Q: The target is a putative DnaJ domain-containing protein from Apicomplexa, possibly just one domain of it.

Target sequence: MTKDMKGFEAPMTRSEAYQILRLGPTASKEKILQTHKQLMLRNHPDNGGSTYVAAKVNEAKEKLLRG

Starting minibinder, 80 residues: SHISFVRLLIDILTILKKFLPKGLSKSGIKKMNDDFAEIAKKVGLKDWDKVAKAVSKSKNKDLKKAVKKASKEVKIMLAQ

Backbone model:
Amino acid sequence: MTKDMKGFEAPMTRSEAYQILRLGPTASKEKILQTHKQLMLRNHPDNGGSTYVAAKVNEAKEKLLRG
Amino acid sequence: SHISFVRLLIDILTILKKFLPKGLSKSGIKKMNDDFAEIAKKVGLKDWDKVAKAVSKSKNKDLKKAVKKASKEVKIMLAQ
């Protein structure tokens, strides 16, 4: 059952997505969208943000909104 | 209950933004942040001294300057 995890990026969990957005599990969808927008404004590659961070922030929003 | 690597990376990059070299373009800032993210993915963010050592070997002068100036504030944040 245990596999060598080197070279793998684990699928994002809801717990990690909440941590990335600094939100609690009771956060509304509106708050999730608002927070995502604010992080993307600060972290978008067009504004000098990290491409990796932008991708992860998008992934976090999608995880919380769509499972 | 560990903090997310990505959350920690976001927090550190936010601190580095406070210490950007004067006159750095948006593309230069992006390169600095991308170079830092790549180093962080390789060495992890648990031991800031290892991160700072890896950064000191980077060819990215802007990144080296920003990390040097930011290290005290990053260490304070990590100690919380």

Where is the site?

A: It spans the target's helical residues around I20, Y52 and V53 and its loop from P45 to S50. Every structure and outcome here is computed rather than measured.

Q: Each variant mutates the baseline, the best binder so far. How does predicted affinity change with K to I at position 17 and N to H at position 33?

A: It falls. H33 keeps the hydrogen bond to target G48, but I17 gives up a light touch on target R42, and binder K30 loses its backbone bond to G48. Either mutation could be responsible.

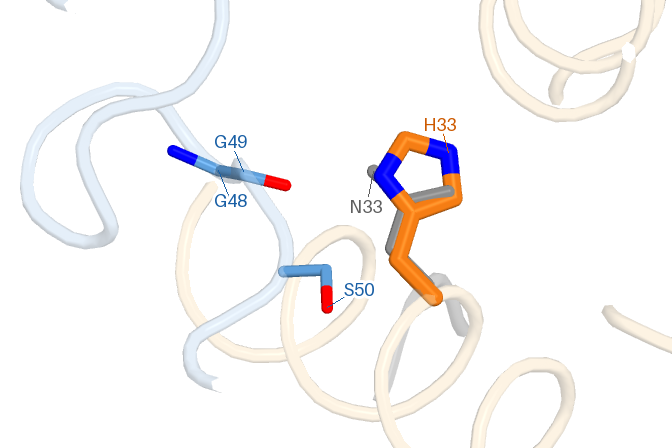
N to H at position 33 beside target G48 and S50, with the old side chain gray, the new orange and target residues blue. Each close-up shows one of several predicted models, with close polar atoms joined by dashes; a bond that most other predictions lack is treated as absent in the text.

Q: Do I to S at position 3 and R to N at position 7 hurt binding?

A: Yes, predicted binding drops sharply, and no reliable pose emerges. Binder I3 only grazes the target, whereas R7 lies against target Q19, I20 and R22, so shortening R7 is the likelier cause.

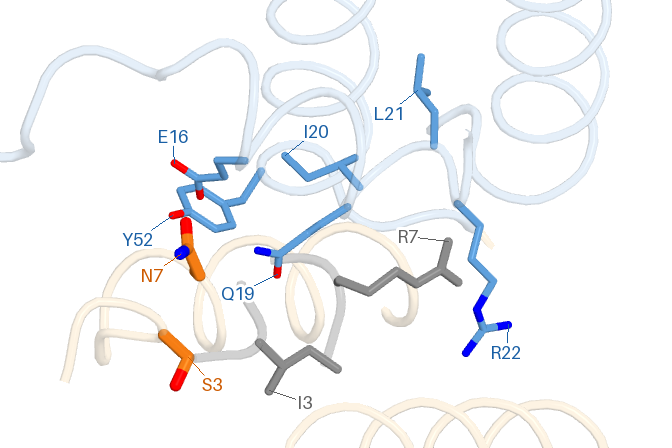
R to N at position 7 and I to S at position 3, overlaid on the baseline pose near target Q19 and R22.

Q: Can you tell me whether F to W at position 5, V to L at 6, L to I at 9 and D to L at 34 damage the interface?

A: Yes, binding likely suffers badly. The binder cannot be placed with confidence. Its V6 and L9 normally sit against target Y52, and D34 bonds to target T51's backbone, which a leucine side chain cannot do.

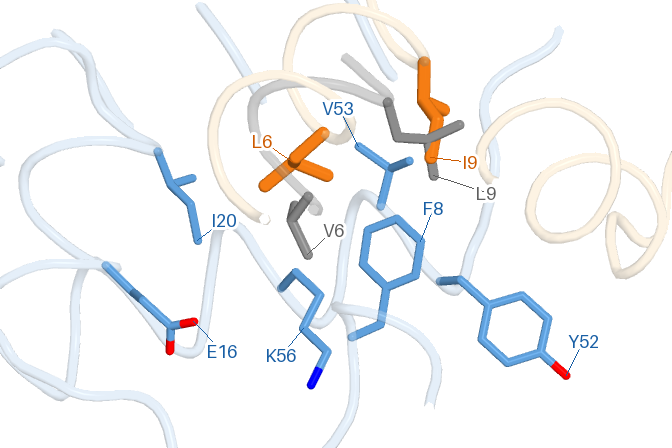
V to L at position 6 and L to I at position 9, near target Y52 and V53.

Q: Describe the effect of I to T at position 3, S to D at 4, V to L at 6 and K to M at 17.

A: Predicted affinity falls steeply, leaving the pose uncertain. Binder S4 hydrogen-bonds to target E16, which aspartate might repel, though that mutation is not isolated.

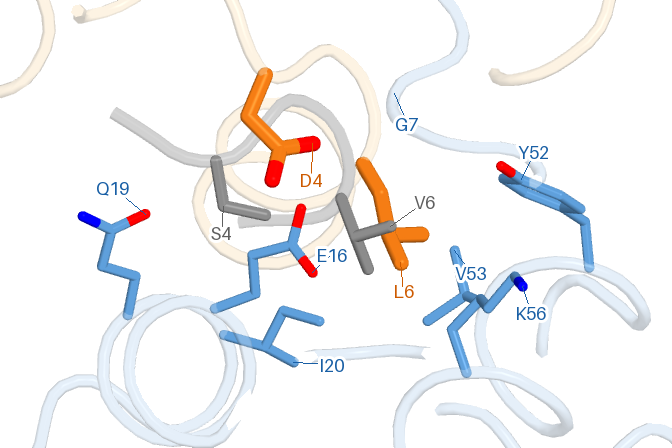
V to L at position 6 and S to D at position 4, near target E16 and I20.

Q: Do I to A at position 29 and M to L at position 32 hurt?

A: No, they help predicted binding and join the baseline. A29 still rests on target G48, position 32 makes no lasting contact either way, and binder K26 gains target N47. The helix may settle differently against the loop.

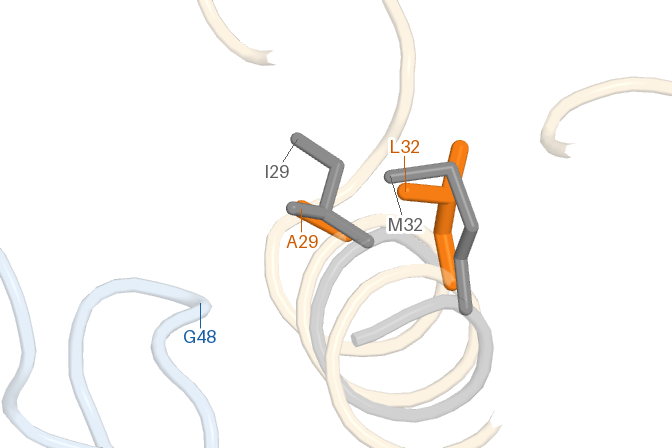
I to A at position 29 and M to L at position 32, with target G48.

Q: Would I to P at position 10 and D to H at position 11 damage the interface?

A: Yes, binding likely suffers greatly, with no dependable pose. Proline may distort the first helix where it meets target V53, and histidine removes the negative charge that pairs with target R22.

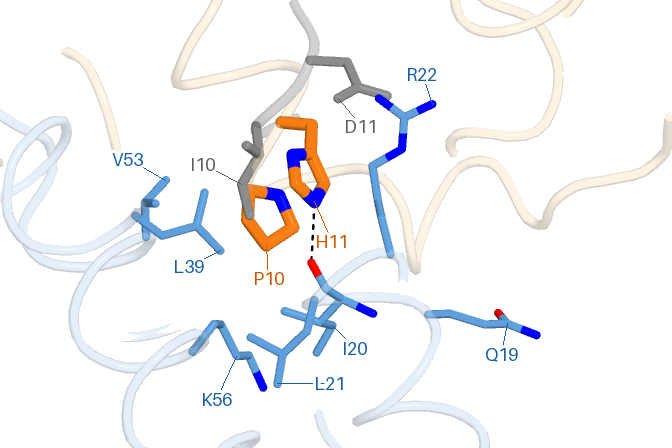
I to P at position 10 and D to H at position 11, near target V53 and R22.

Q: What follows from R to W at position 7 and D to W at position 11?

A: Predicted affinity plunges. W7 still lies against target Q19, I20 and R22 but loses the hydrogen bond to I20's backbone, while W11 loses the R22 salt bridge. Bulk apparently cannot replace these polar links.

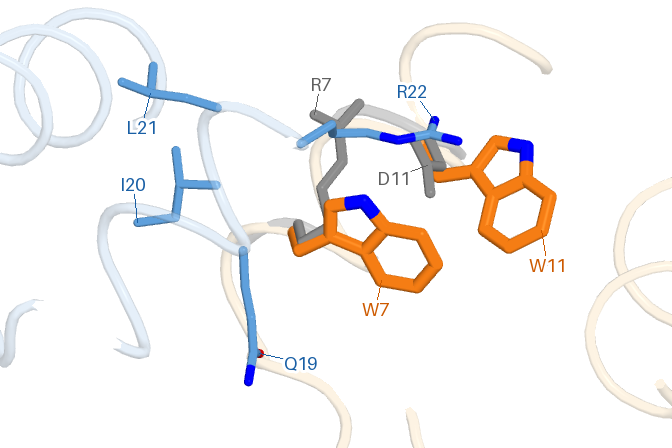
R to W at position 7 and D to W at position 11, beside target I20 and R22.

Q: Do L to W at position 13 and D to E at position 34 hurt binding?

A: Yes, predicted binding weakens. W13, like the leucine, only brushes the target. E34 still bonds to target T51 but no longer to S50, and binder K30 loses its bonds to target G48 and T51. The larger side chains may unsettle this network.

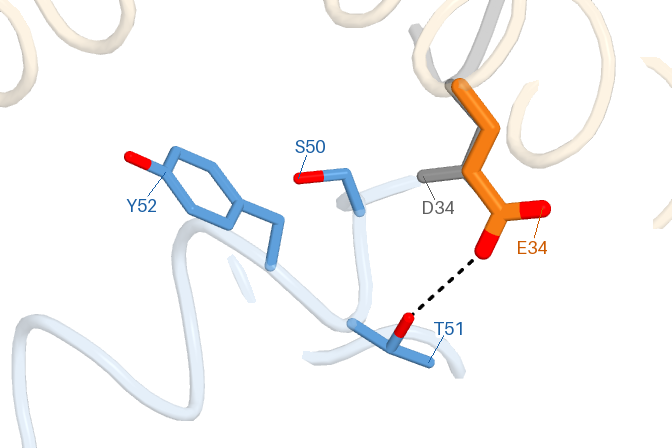
D to E at position 34, beside target S50 and T51.

Q: Is the interface damaged by L to F at position 9 and D to S at position 11?

A: Yes, binding likely suffers severely. F9 keeps the packing against target Y52 and V53, but S11 cannot form the salt bridge to target R22, a plausible cause. Binder K30 and D34 also lose hydrogen bonds.

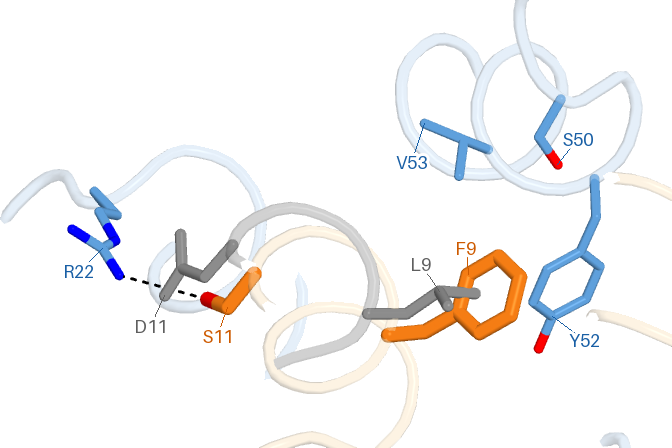
L to F at position 9 and D to S at position 11, near target Y52 and R22.

Q: Describe the effect of I to H at position 3 and D to F at position 34.

A: Predicted affinity falls a long way, and the pose is unresolved. Phenylalanine cannot reproduce D34's hydrogen bonds to target S50 and T51, and may crowd them. Binder H3 could contribute too.

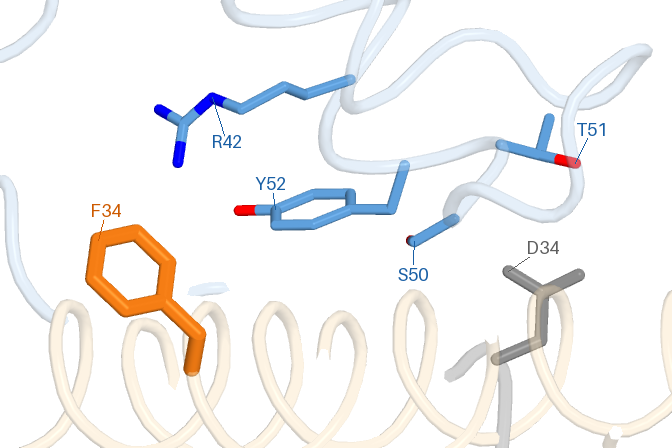
D to F at position 34, overlaid on the baseline pose near target S50 and T51.

Q: Do F to L at position 5 and K to V at position 26 hurt?

A: No, predicted binding is essentially unchanged, so the baseline stays. Position 5 trades target M5 for F8, and V26 keeps target N47. Added packing around F8 may offset lost hydrogen bonds to target S50 and T51.

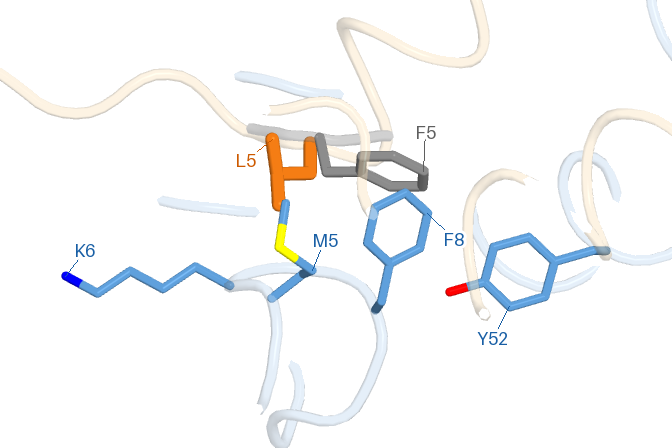
F to L at position 5, near target M5 and F8.

Q: Would A to V at position 37 and A to S at position 79 damage the interface?

A: No, they likely benefit binding, and both carry forward. Where alanine skims target S50, V37 reaches target Y52, whose ring suits a hydrophobic neighbor. Position 79 has no stable contact, making valine the likelier contributor. Binder H2 and K42 also gain target M1 and K6, respectively.

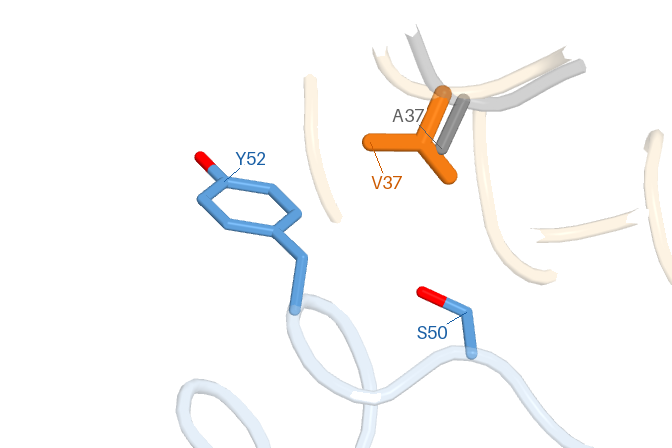
A to V at position 37, beside target S50 and Y52.

Q: What happens with L to I at position 13 and K to A at position 42?

A: Predicted affinity holds steady, and neither is kept. I13 remains a glancing contact. The links to target K6 and M1 disappear, suggesting they matter little.

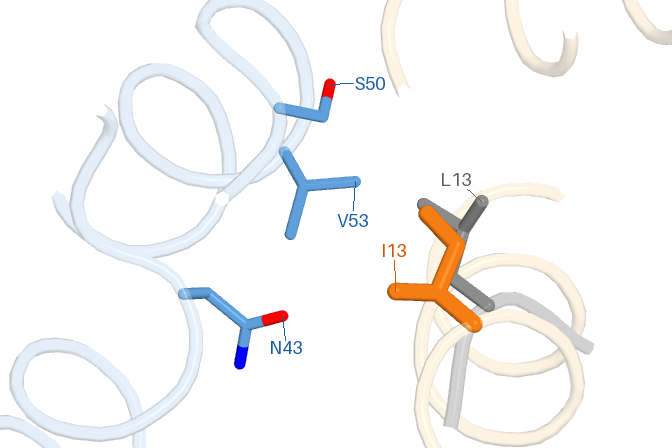
L to I at position 13, near target N43, S50 and V53.

Q: Do H to F at position 2 and V to W at position 43 hurt binding?

A: Yes, predicted binding is much weaker, without a trustworthy pose. Binder H2 bonds to target Q19 through its backbone and V43 hardly meets target K6, so the contacts don't explain a loss this large.

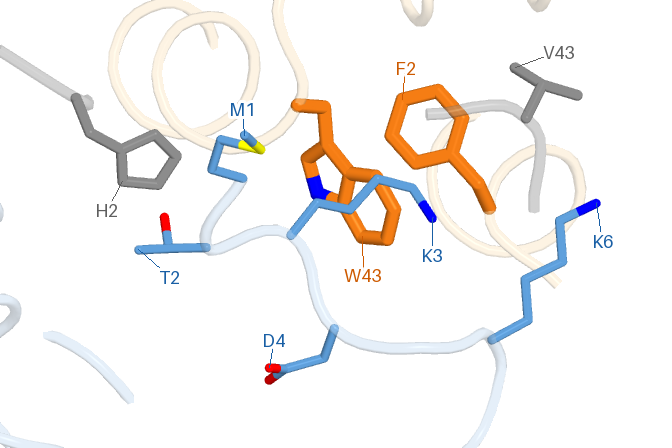
H to F at position 2 and V to W at position 43, overlaid on the baseline pose near target M1 and K6.

Q: Can you say whether K to R at positions 41 and 42 damages the interface?

A: Yes, binding likely suffers heavily, and placement becomes uncertain. Charge is preserved, so perhaps arginine's broader tip fits poorly where binder K41 lies against target Y52.

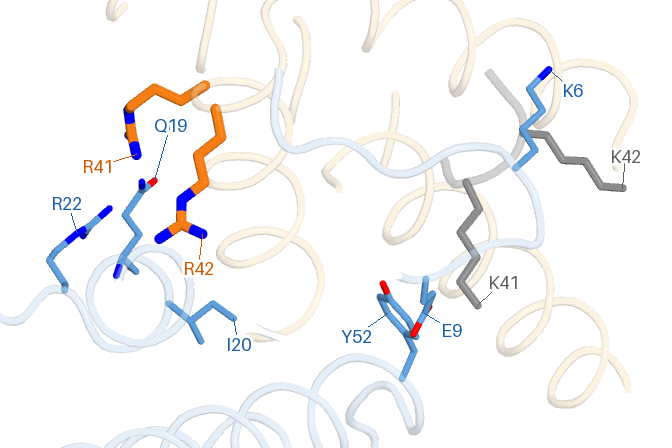
K to R at positions 41 and 42, overlaid on the baseline pose near target Y52 and K6.

Q: Describe the effect of A to I at position 29 and N to S at position 33.

A: Predicted affinity stays level, and the baseline stands. I29 still meets target G48, and S33 preserves the bond to its backbone. Contacts with target M1, K6 and N47 vanish at no evident net cost.

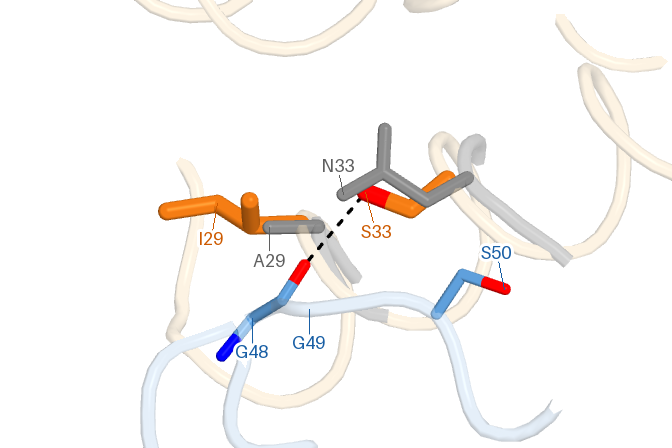
N to S at position 33 and A to I at position 29, beside target G48 and S50.

Q: Do I to L at position 10, K to R at 17, G to K at 28 and N to T at 33 hurt?

A: No, they help predicted binding and enter the baseline. L10 keeps target V53 and adds V57, possibly filling that hydrophobic patch better. Where lysine only grazes target R42, R17 packs against it despite their like charges, hydrogen-bonding to its backbone and to target N43. T33 keeps the bond to target G48 and adds packing with G49, while position 28 stays without a lasting contact. The credit cannot be divided.

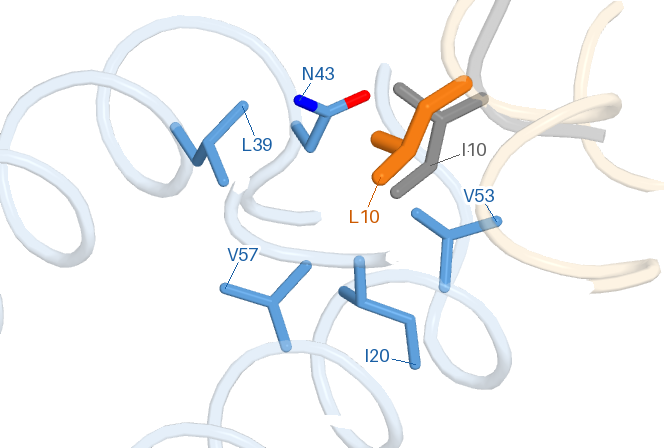
I to L at position 10, near target V53 and V57.

Q: Would I to V at position 3, R to F at 7, K to E at 26 and V to N at 37 damage the interface?

A: Yes, binding likely suffers greatly, and no convincing pose remains. F7 cannot make arginine's bond to target I20, E26 may repel target D46, and N37 puts a polar group by target Y52.

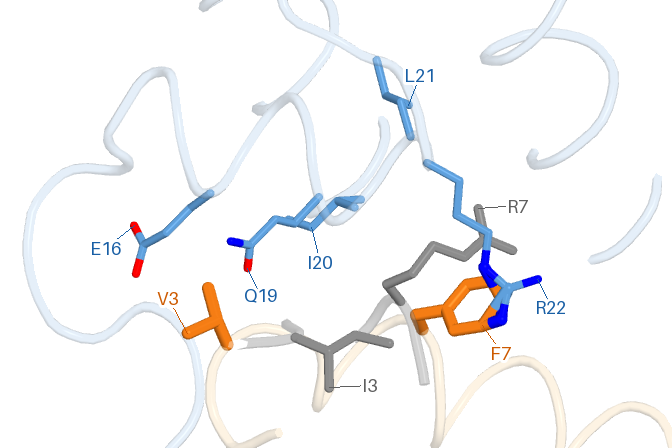
R to F at position 7 and I to V at position 3, near target Q19, I20 and R22.

Q: Which design is best overall?

A: The one carrying I to L at position 10, K to R at 17, G to K at 28, I to A at 29, M to L at 32, N to T at 33, A to V at 37 and A to S at 79. Its predicted binding is far better than the starting design's, with a confidently modelled interface.

Final sequence: SHISFVRLLLDILTILRKFLPKGLSKSKAKKLTDDFVEIAKKVGLKDWDKVAKAVSKSKNKDLKKAVKKASKEVKIMLSQ

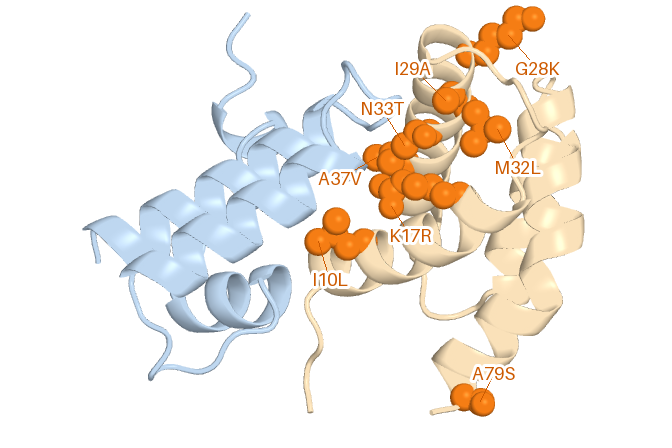
The final complex, target pale blue and binder pale orange, with side chains that differ from the start as orange spheres.

Q: What does this target want from a binder?

A: The predictions favor modest hydrophobic side chains at binder V6, L9, L10 and V37, covering target I20, Y52, V53 and V57, with binder K41 also against Y52.

Around these they favor polar partners: binder S4 for target E16, R7 for target I20's backbone, acidic D11 for target R22, and R17 for target R42 and N43. Binder K30 and T33 hold the target loop at G48, and several polar side chains can make position 33's bond.

They disfavor replacing binder R7, D11 or D34, putting proline in the first helix, and lengthening K41 and K42 together. Variants adding tryptophan or phenylalanine all fare worse. Because the mutations come in groups, each single-position preference remains an inference.